Mutations in a minibinder against an archaeal HMG-CoA reductase

The target is hydroxymethylglutaryl-CoA reductase from Candidatus Bathyarchaeota archaeon.

Target sequence, possibly a single domain of the protein: MASYYLPYVKGSMENVDLDEDGVKETLVLKFQNRVGSGTASVDLKVFVDGVDYTEKSSIKIADGEPKPLKPNMYVTSYYGDEIAILINHGGEVKPGKHKVTLKISVNWETYETTIEDEVK

Starting binder sequence: SKMFEEVKKAIEDFTNKWVSAFLKTSSEEEQQEAGKVDKEIRNDIKKLEKNPKLLKKVLKEIKKHEDNAKDILKTMKEIRKVVRKLVKQNQ

Predicted complex (target, then binder):
Amino acid sequence: MASYYLPYVKGSMENVDLDEDGVKETLVLKFQNRVGSGTASVDLKVFVDGVDYTEKSSIKIADGEPKPLKPNMYVTSYYGDEIAILINHGGEVKPGKHKVTLKISVNWETYETTIEDEVK
Amino acid sequence: SKMFEEVKKAIEDFTNKWVSAFLKTSSEEEQQEAGKVDKEIRNDIKKLEKNPKLLKKVLKEIKKHEDNAKDILKTMKEIRKVVRKLVKQNQ
Repeated sequence: MASYYLPYVKGSMENVDLDEDGVKETLVLKFQNRVGSGTASVDLKVFVDGVDYTEKSSIKIADGEPKPLKPNMYVTSYYGDEIAILINHGGEVKPGKHKVTLKISVNWETYETTIEDEVK
Repeated sequence: SKMFEEVKKAIEDFTNKWVSAFLKTSSEEEQQEAGKVDKEIRNDIKKLEKNPKLLKKVLKEIKKHEDNAKDILKTMKEIRKVVRKLVKQNQ
């Protein structure tokens, strides 16, 4: 359901060191906006291997600044934008195969999708 | 239904025109309140999905504000009030 509106970029799941402390503490996943351009109120929950990381997660639209996930936050995005989900797990998510579940409430729909990929 | 699709279009047009502008000048607290009100409106409209007479009243309320540029959060709360009343009538 959500995958054809917001297709995941296969192979994009990687740990990065955002605070430059030598630890790759942030998991990044990338998606494409194939829905269209507009503003919407979004409620997004993020789980990694069944663990709720929503409060440690941010959303980044195209080249904009990451914004912490908050209930019913407004998001503005244009068709073709890259949308990244950044999960500050602090090192708890090791390289290897992981499952990320997104629970997405946007406009009139609620979706759940699970993405399995190899974390680099 | 056709009426439900018309209501969806009207509120999406309102959001893209007025809420997007509101986001440029509002505080984060005001934006969070608007997002909460937005979700409440849409959830209640969905409860009216199978009642085209009540949905027509929702459409009229949304359209009433389509050229309104003043106080967006207040306007959203007025729409919420009308929709809440209509949900009670649908029970």

Nothing here rests on experiment: the structures and the effects on binding are all computed predictions.

The first candidate mutates glycine 35 to tyrosine in helix 2 of the starting binder, our initial template. The glycine just grazes the target's Ser41, Asn72 and Tyr74. Predicted affinity is far lower, and the template stays. The variant cannot be placed reliably on the target, but a glycine this near the surface probably leaves too little room for an aromatic ring.

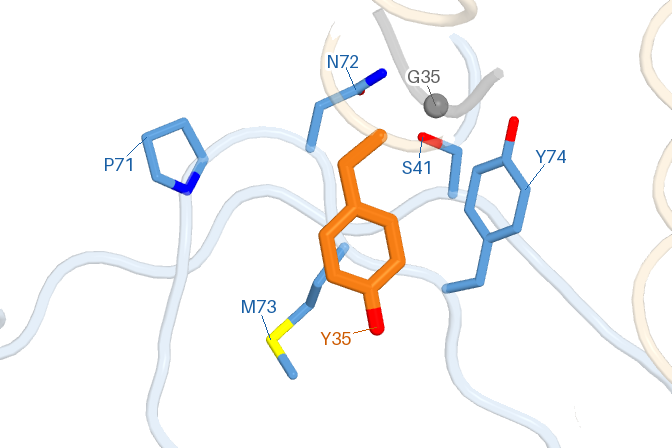
Glycine 35 to tyrosine, with the old residue in gray, the new one in orange, and target Ser41, Asn72, Met73 and Tyr74 in blue. In every panel, a dashed line is a polar contact in that particular model; the text counts only contacts that most of the models share.

Next door, the mutation is alanine 34 to phenylalanine, at a binder residue whose backbone hydrogen bonds to target Tyr74. This candidate comes out far behind in the prediction and is dropped. There is no trustworthy model of the complex. Phenylalanine has the same backbone groups to offer, so I suspect that its ring prevents the helix from approaching Tyr74.

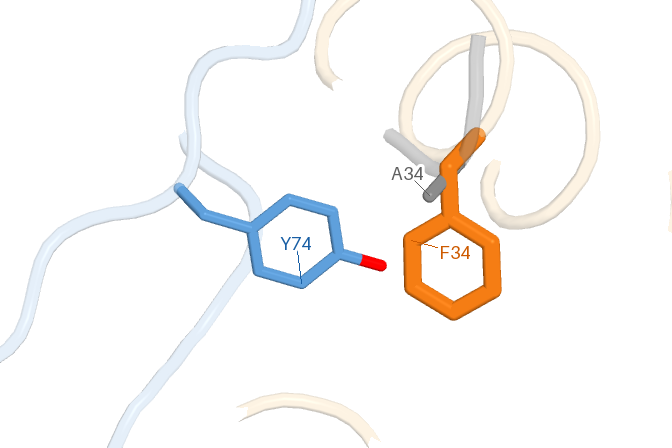
Alanine 34 to phenylalanine, beside target Tyr74.

Three mutations in helix 2 come together: alanine 34 to methionine, arginine 42 to tryptophan and lysine 46 to valine. Ala34 has its backbone bond to target Tyr74, Arg42 lies against target Asn107 and Trp108, and Lys46 hydrogen bonds to that tryptophan's backbone. The combination is predicted to be deleterious and is not kept. Its binding geometry is uncertain, and since each mutation alters a contact residue, any of them could be responsible.

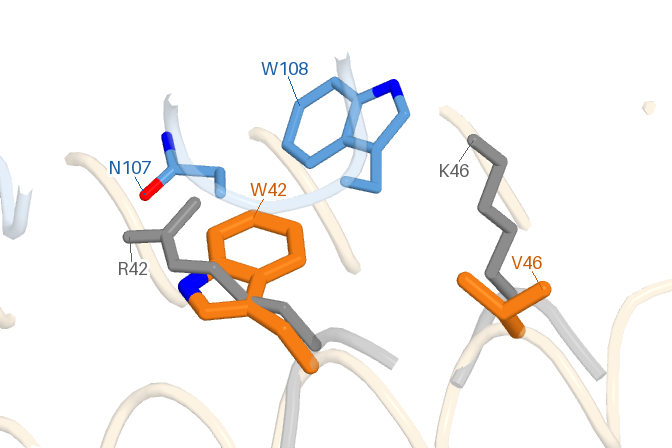
Arginine 42 to tryptophan and lysine 46 to valine, with target Asn107 and Trp108.

Another candidate combines isoleucine 11 to glycine, aspartate 38 to leucine and lysine 39 to threonine. In helix 1, Ile11 rests on target Trp108. In helix 2, Asp38 touches target Ser41 and Tyr74 and hydrogen bonds to the latter, while Lys39 forms a salt bridge with target Asp43 and leans on Asn72. Predicted affinity is much lower, so the template is unchanged. No dependable complex emerges. Lost polar interactions, lost packing and a helix loosened by glycine are all plausible causes that cannot be separated here.

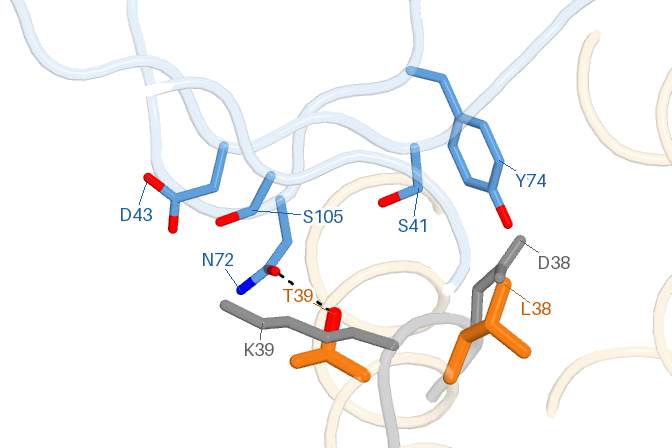
Lysine 39 to threonine and aspartate 38 to leucine, with target Ser41, Asp43, Asn72 and Tyr74.

In helix 1, glutamate 12 to aspartate shortens a side chain that has no consistent contact with the target. The mutation is predicted to be strongly beneficial, and this candidate becomes the template. Asp12 hydrogen bonds to target Trp108, and binder Lys46 now packs against that tryptophan while binder Phe4 loses touch with it. The charge is unchanged, so geometry is the likely explanation: with one methylene fewer, the carboxylate seems better placed and has less flexibility to give up on binding.

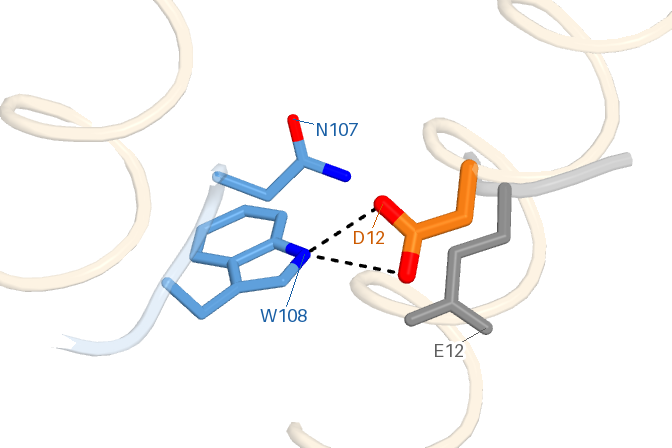
Glutamate 12 to aspartate, near target Asn107 and Trp108.

On this template, aspartate 38 to leucine is tried alone. The binder's aspartate both hydrogen bonds to target Tyr74 and lies against it. The candidate comes out behind in the prediction and is set aside. Leucine only brushes Tyr74. Binder Arg42 gains a hydrogen bond to target Asn107, but binder Thr15 and Asn16 lose their contacts with target Thr39, and binder Ala34 loses its bond to Tyr74. A polar group at position 38 apparently helps seat both helices.

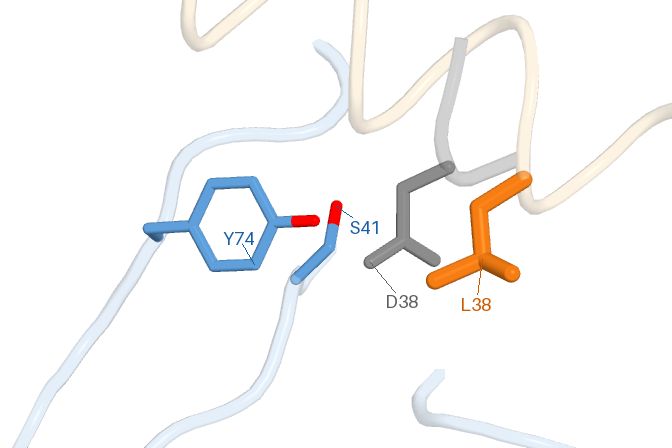
Aspartate 38 to leucine, with target Ser41 and Tyr74.

Aspartate 38 to glutamate lengthens the same partner of target Tyr74 by one carbon. The change is predicted to be neutral, and the template keeps Asp38. Glutamate preserves the hydrogen bond, though not the packing. Binder Thr15 and Asn16 again let go of target Thr39, while binder Asp12 adds packing against target Trp108. Since leucine and glutamate both lose the Thr39 contacts, the bond to Tyr74 is a likely reason for the difference between them.

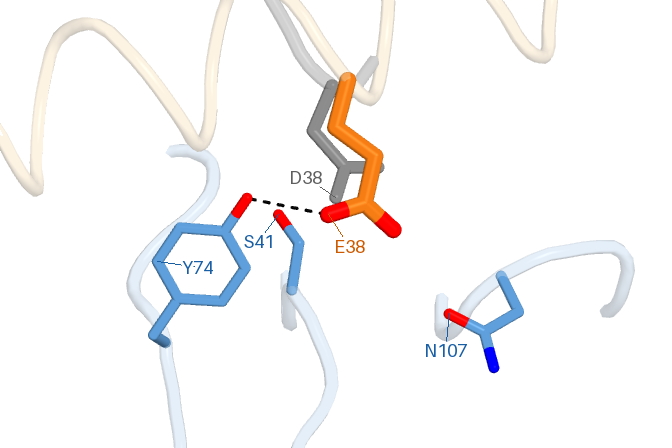
Aspartate 38 to glutamate, with target Ser41, Tyr74 and Asn107.

Lysine 36 to arginine exchanges one positive side chain for another in helix 2, where the lysine makes only glancing contact with target Asn72. Predicted affinity is essentially unchanged, and the lysine stays. Arginine is just as loosely engaged with Asn72, so its guanidinium group seems to find nothing extra to hold.

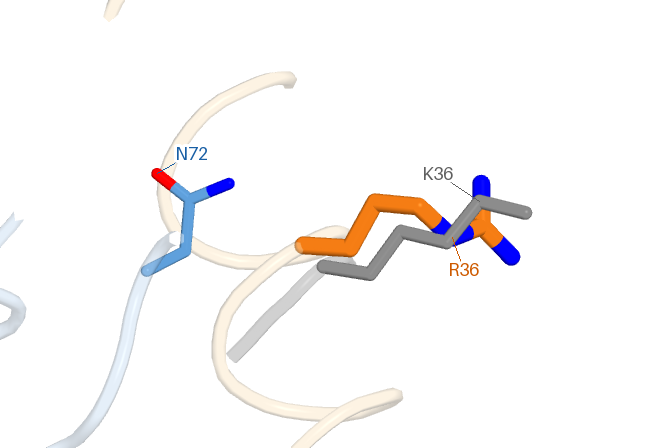
Lysine 36 to arginine, beside target Asn72.

Earlier in helix 2, glutamine 31 to phenylalanine replaces a polar residue that skims target Tyr74. In the prediction this candidate falls far behind the template and is discarded. It has no well-defined position on the target, so contacts cannot explain the loss, although a rigid ring might crowd the surface around Tyr74.

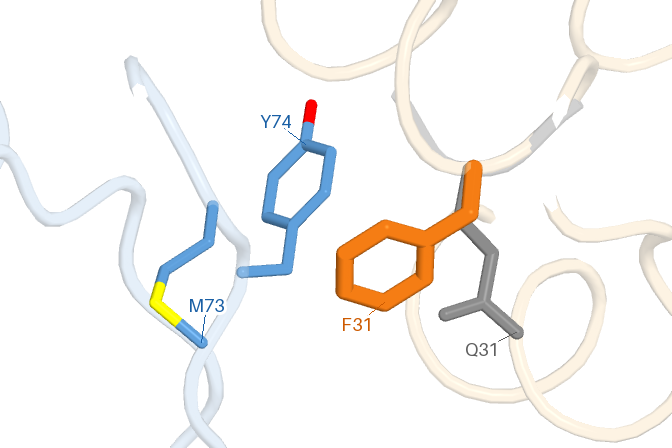
Glutamine 31 to phenylalanine, with target Met73 and Tyr74.

Arginine 42 to valine changes the binder side chain that lies along target Asn107 and Trp108. The mutation is predicted to be strongly deleterious, and Arg42 is retained. The modelled arrangement is too uncertain to read contacts from. Valine is probably too short to cover this target loop as arginine does, and its beta branch is also less suited to a helix.

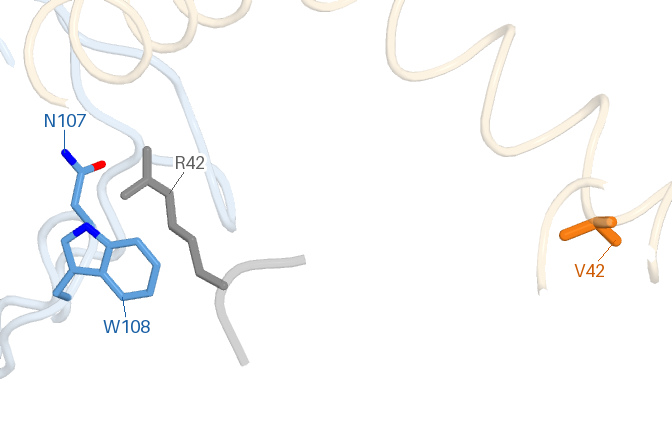
Arginine 42 to valine, overlaid on the template's pose, with target Asn107 and Trp108.

Back in helix 1, threonine 15 to leucine alters a residue that sits against target Thr39. The prediction puts this candidate level with the template, which stays as it is. Leu15 has no persistent target contact, and binder Asn16 loses its bond to the Thr39 backbone. Meanwhile binder Asp12 packs against target Trp108, and binder Gln32 hydrogen bonds to the backbone of target Pro71. These gains and losses may simply cancel.

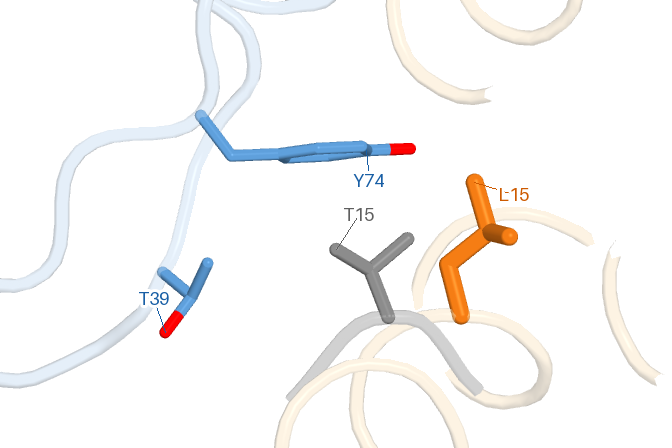
Threonine 15 to leucine, with target Thr39 and Tyr74.

Further along helix 1, leucine 23 to lysine puts a charge where the leucine rests on target Tyr74. Predicted affinity is lower, so Leu23 remains. The lysine still lies against Tyr74 and even hydrogen bonds to its backbone, and binder Asp12 gains packing with target Trp108. The contacts therefore do not account for the result. Perhaps stripping water from the charged amine costs more than the new bond returns.

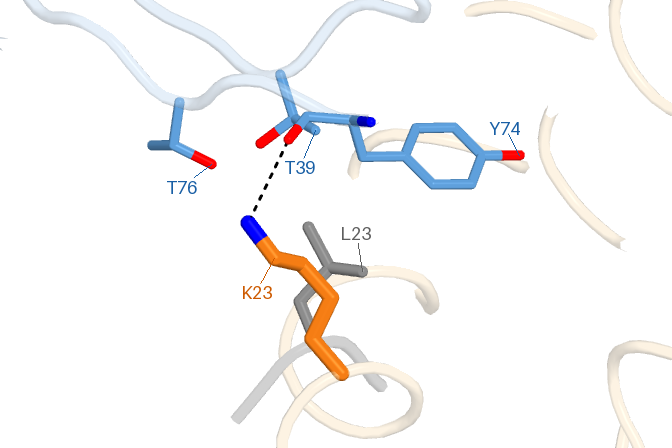
Leucine 23 to lysine, with target Thr39, Tyr74 and Thr76.

The next candidate carries threonine 15 to isoleucine, glycine 35 to alanine and isoleucine 45 to valine. In the template, Thr15 contacts target Thr39, Gly35 lightly touches target Ser41, Asn72 and Tyr74, and Ile45 in helix 2 meets target Trp108. It comes out ahead in the prediction, and all three mutations enter the template. Ala35 nestles against target Asn72, Met73 and Tyr74, and neighboring binder Lys36 now packs against Asn72. Ile15 only grazes Thr39 and Tyr74, while Val45 keeps the Trp108 contact. A methyl group filling a small gap at position 35 is an attractive explanation, but no candidate isolates it, so the credit belongs to the set.

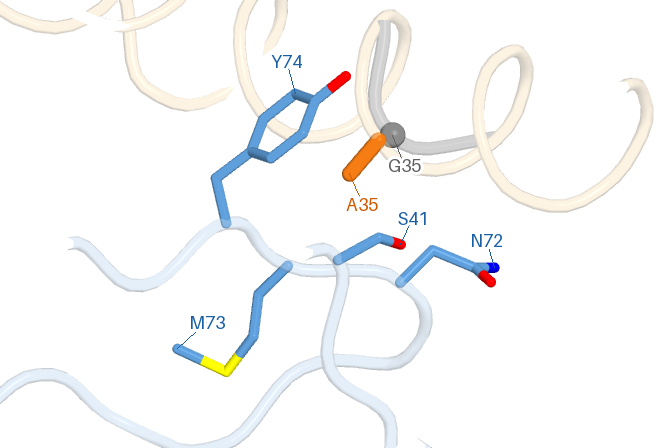
Glycine 35 to alanine, with target Ser41, Asn72, Met73 and Tyr74.

Glutamine 32 to tyrosine, arginine 42 to threonine and lysine 46 to tyrosine are then combined in helix 2. Gln32 lies against target Lys70. Arg42 covers target Asn107 and Trp108 and hydrogen bonds to the asparagine, while Lys46 touches Trp108 and bonds to its backbone. Predicted affinity is far lower, and none of the three is kept. Tyr32 reaches target Met73 as well as Lys70, Tyr46 preserves the lysine's contacts, and binder Lys39 replaces Lys36 against target Asn72. Thr42 still touches Trp108 but loses Asn107. That echoes the result with valine, another short, branched residue at position 42, although either tyrosine could share the blame.

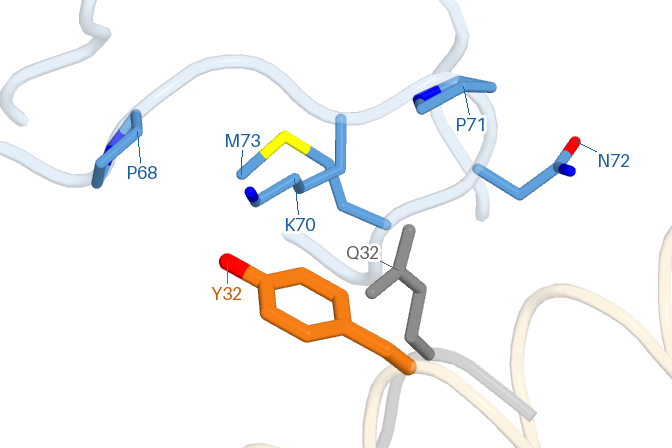
Glutamine 32 to tyrosine, with target Lys70, Pro71, Asn72 and Met73.

Serine 20 to proline changes a helix 1 residue that scarcely reaches target Thr39. The mutation is predicted to be beneficial and joins the template. Proline touches Thr39 just as lightly, so the contacts offer no explanation. It lacks a backbone amide hydrogen and usually disturbs a helix; a local bend or stiffening might suit this one, but that is conjecture.

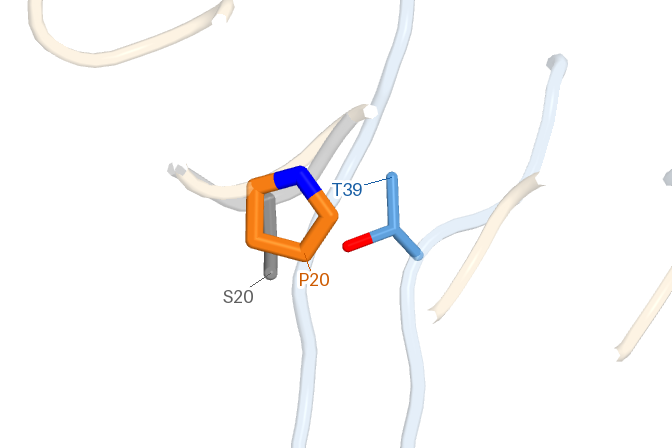
Serine 20 to proline, near target Thr39.

Alanine 35 to phenylalanine revisits a binder position that now fits against target Asn72, Met73 and Tyr74 and hydrogen bonds through its backbone to target Ser41. The candidate comes out far behind in the prediction, leaving Ala35 in place. The ring touches all of those residues and target Val42 too, but its neighbors pay for it. Binder Gln32 trades its bond to the target's Pro71 backbone for contact with Asn72, binder Lys36 leaves Asn72, and binder Asp38 leaves Ser41. As with tyrosine earlier, the side chain is probably too large for the helix to seat properly.

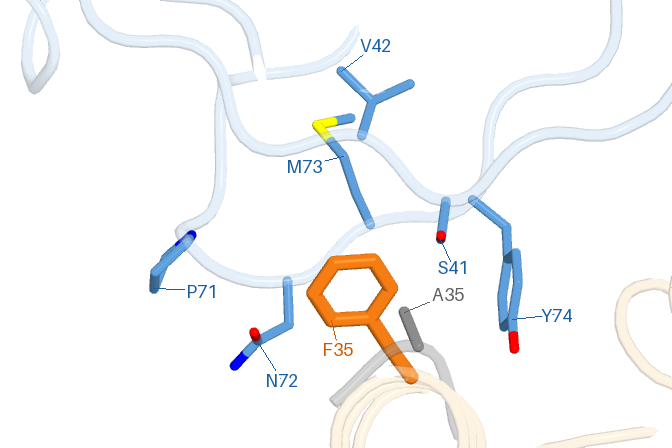
Alanine 35 to phenylalanine, with target Ser41, Val42, Asn72, Met73 and Tyr74.

Another combination is aspartate 12 to valine, leucine 23 to phenylalanine and alanine 35 to tryptophan. Asp12 hydrogen bonds to target Trp108, Leu23 rests on target Tyr74, and Ala35 sits among target Ser41, Asn72, Met73 and Tyr74. Together they are predicted to be strongly deleterious, and the template stands. No reliable binding mode is found. Valine cannot make aspartate's side-chain hydrogen bond, and tryptophan likely crowds position 35, but the individual effects are unresolved.

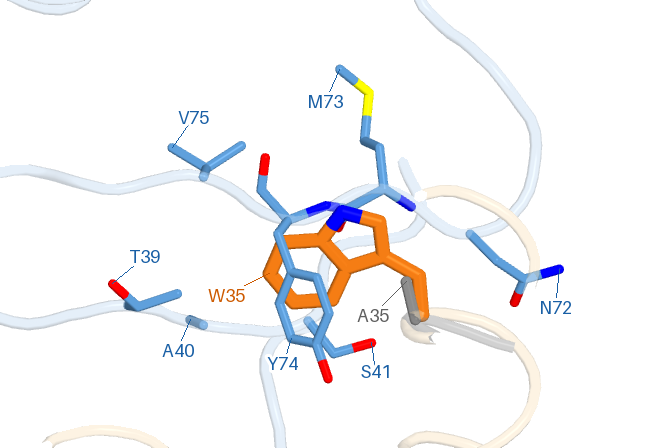
Alanine 35 to tryptophan, overlaid on the template's pose, with target Ser41, Asn72, Met73 and Tyr74.

The best design of the series carries Asp12, Ile15, Pro20, Ala35 and Val45. Its predicted affinity is far higher than that of the start, and its interface is modelled with confidence.

Final binder sequence: SKMFEEVKKAIDDFINKWVPAFLKTSSEEEQQEAAKVDKEIRNDVKKLEKNPKLLKKVLKEIKKHEDNAKDILKTMKEIRKVVRKLVKQNQ

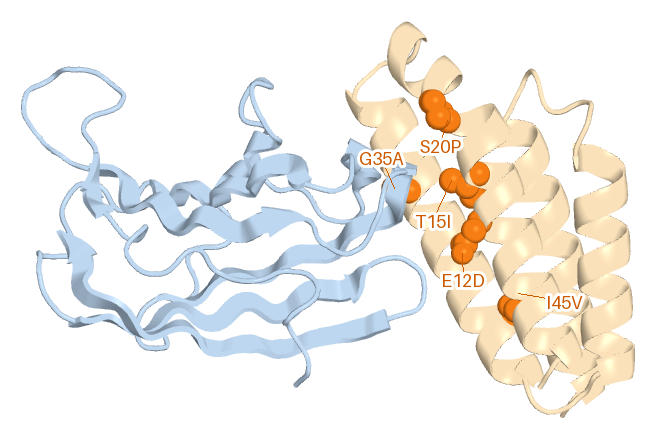
The whole final complex, with the target in pale blue, the binder in pale orange, and side chains that differ from the start as orange spheres.

The predictions favor a binder whose two interface helices engage two aromatic residues of the target, Trp108 and Tyr74. Around Trp108, binder Lys8, Ile11, Arg42, Val45 and Lys46 supply the packing, and Lys46 also bonds to the backbone. Position 12 does much better with aspartate, which hydrogen bonds to the tryptophan, than with glutamate. Position 42 appears to need a long polar side chain such as arginine that also reaches target Asn107.

Around target Tyr74, the predictions favor hydrophobic contact from binder Val19 and Leu23, a carboxylate of either length at position 38, and a small residue at position 35, alanine in the best design. Binder Asn16 and Gln32 add hydrogen bonds to the target backbone at Thr39 and Pro71. Binder positions 15 and 36 tolerate the substitutions tried, and proline is preferred to serine at 20 for reasons the contacts do not reveal.

The predictions argue against aromatic rings at binder positions 31, 34 and 35, where helix 2 runs close to the target, and against a short branched residue at 42, leucine at 38 or lysine at 23. They favor side chains whose size and polarity match each site, even over ones that touch more of the target.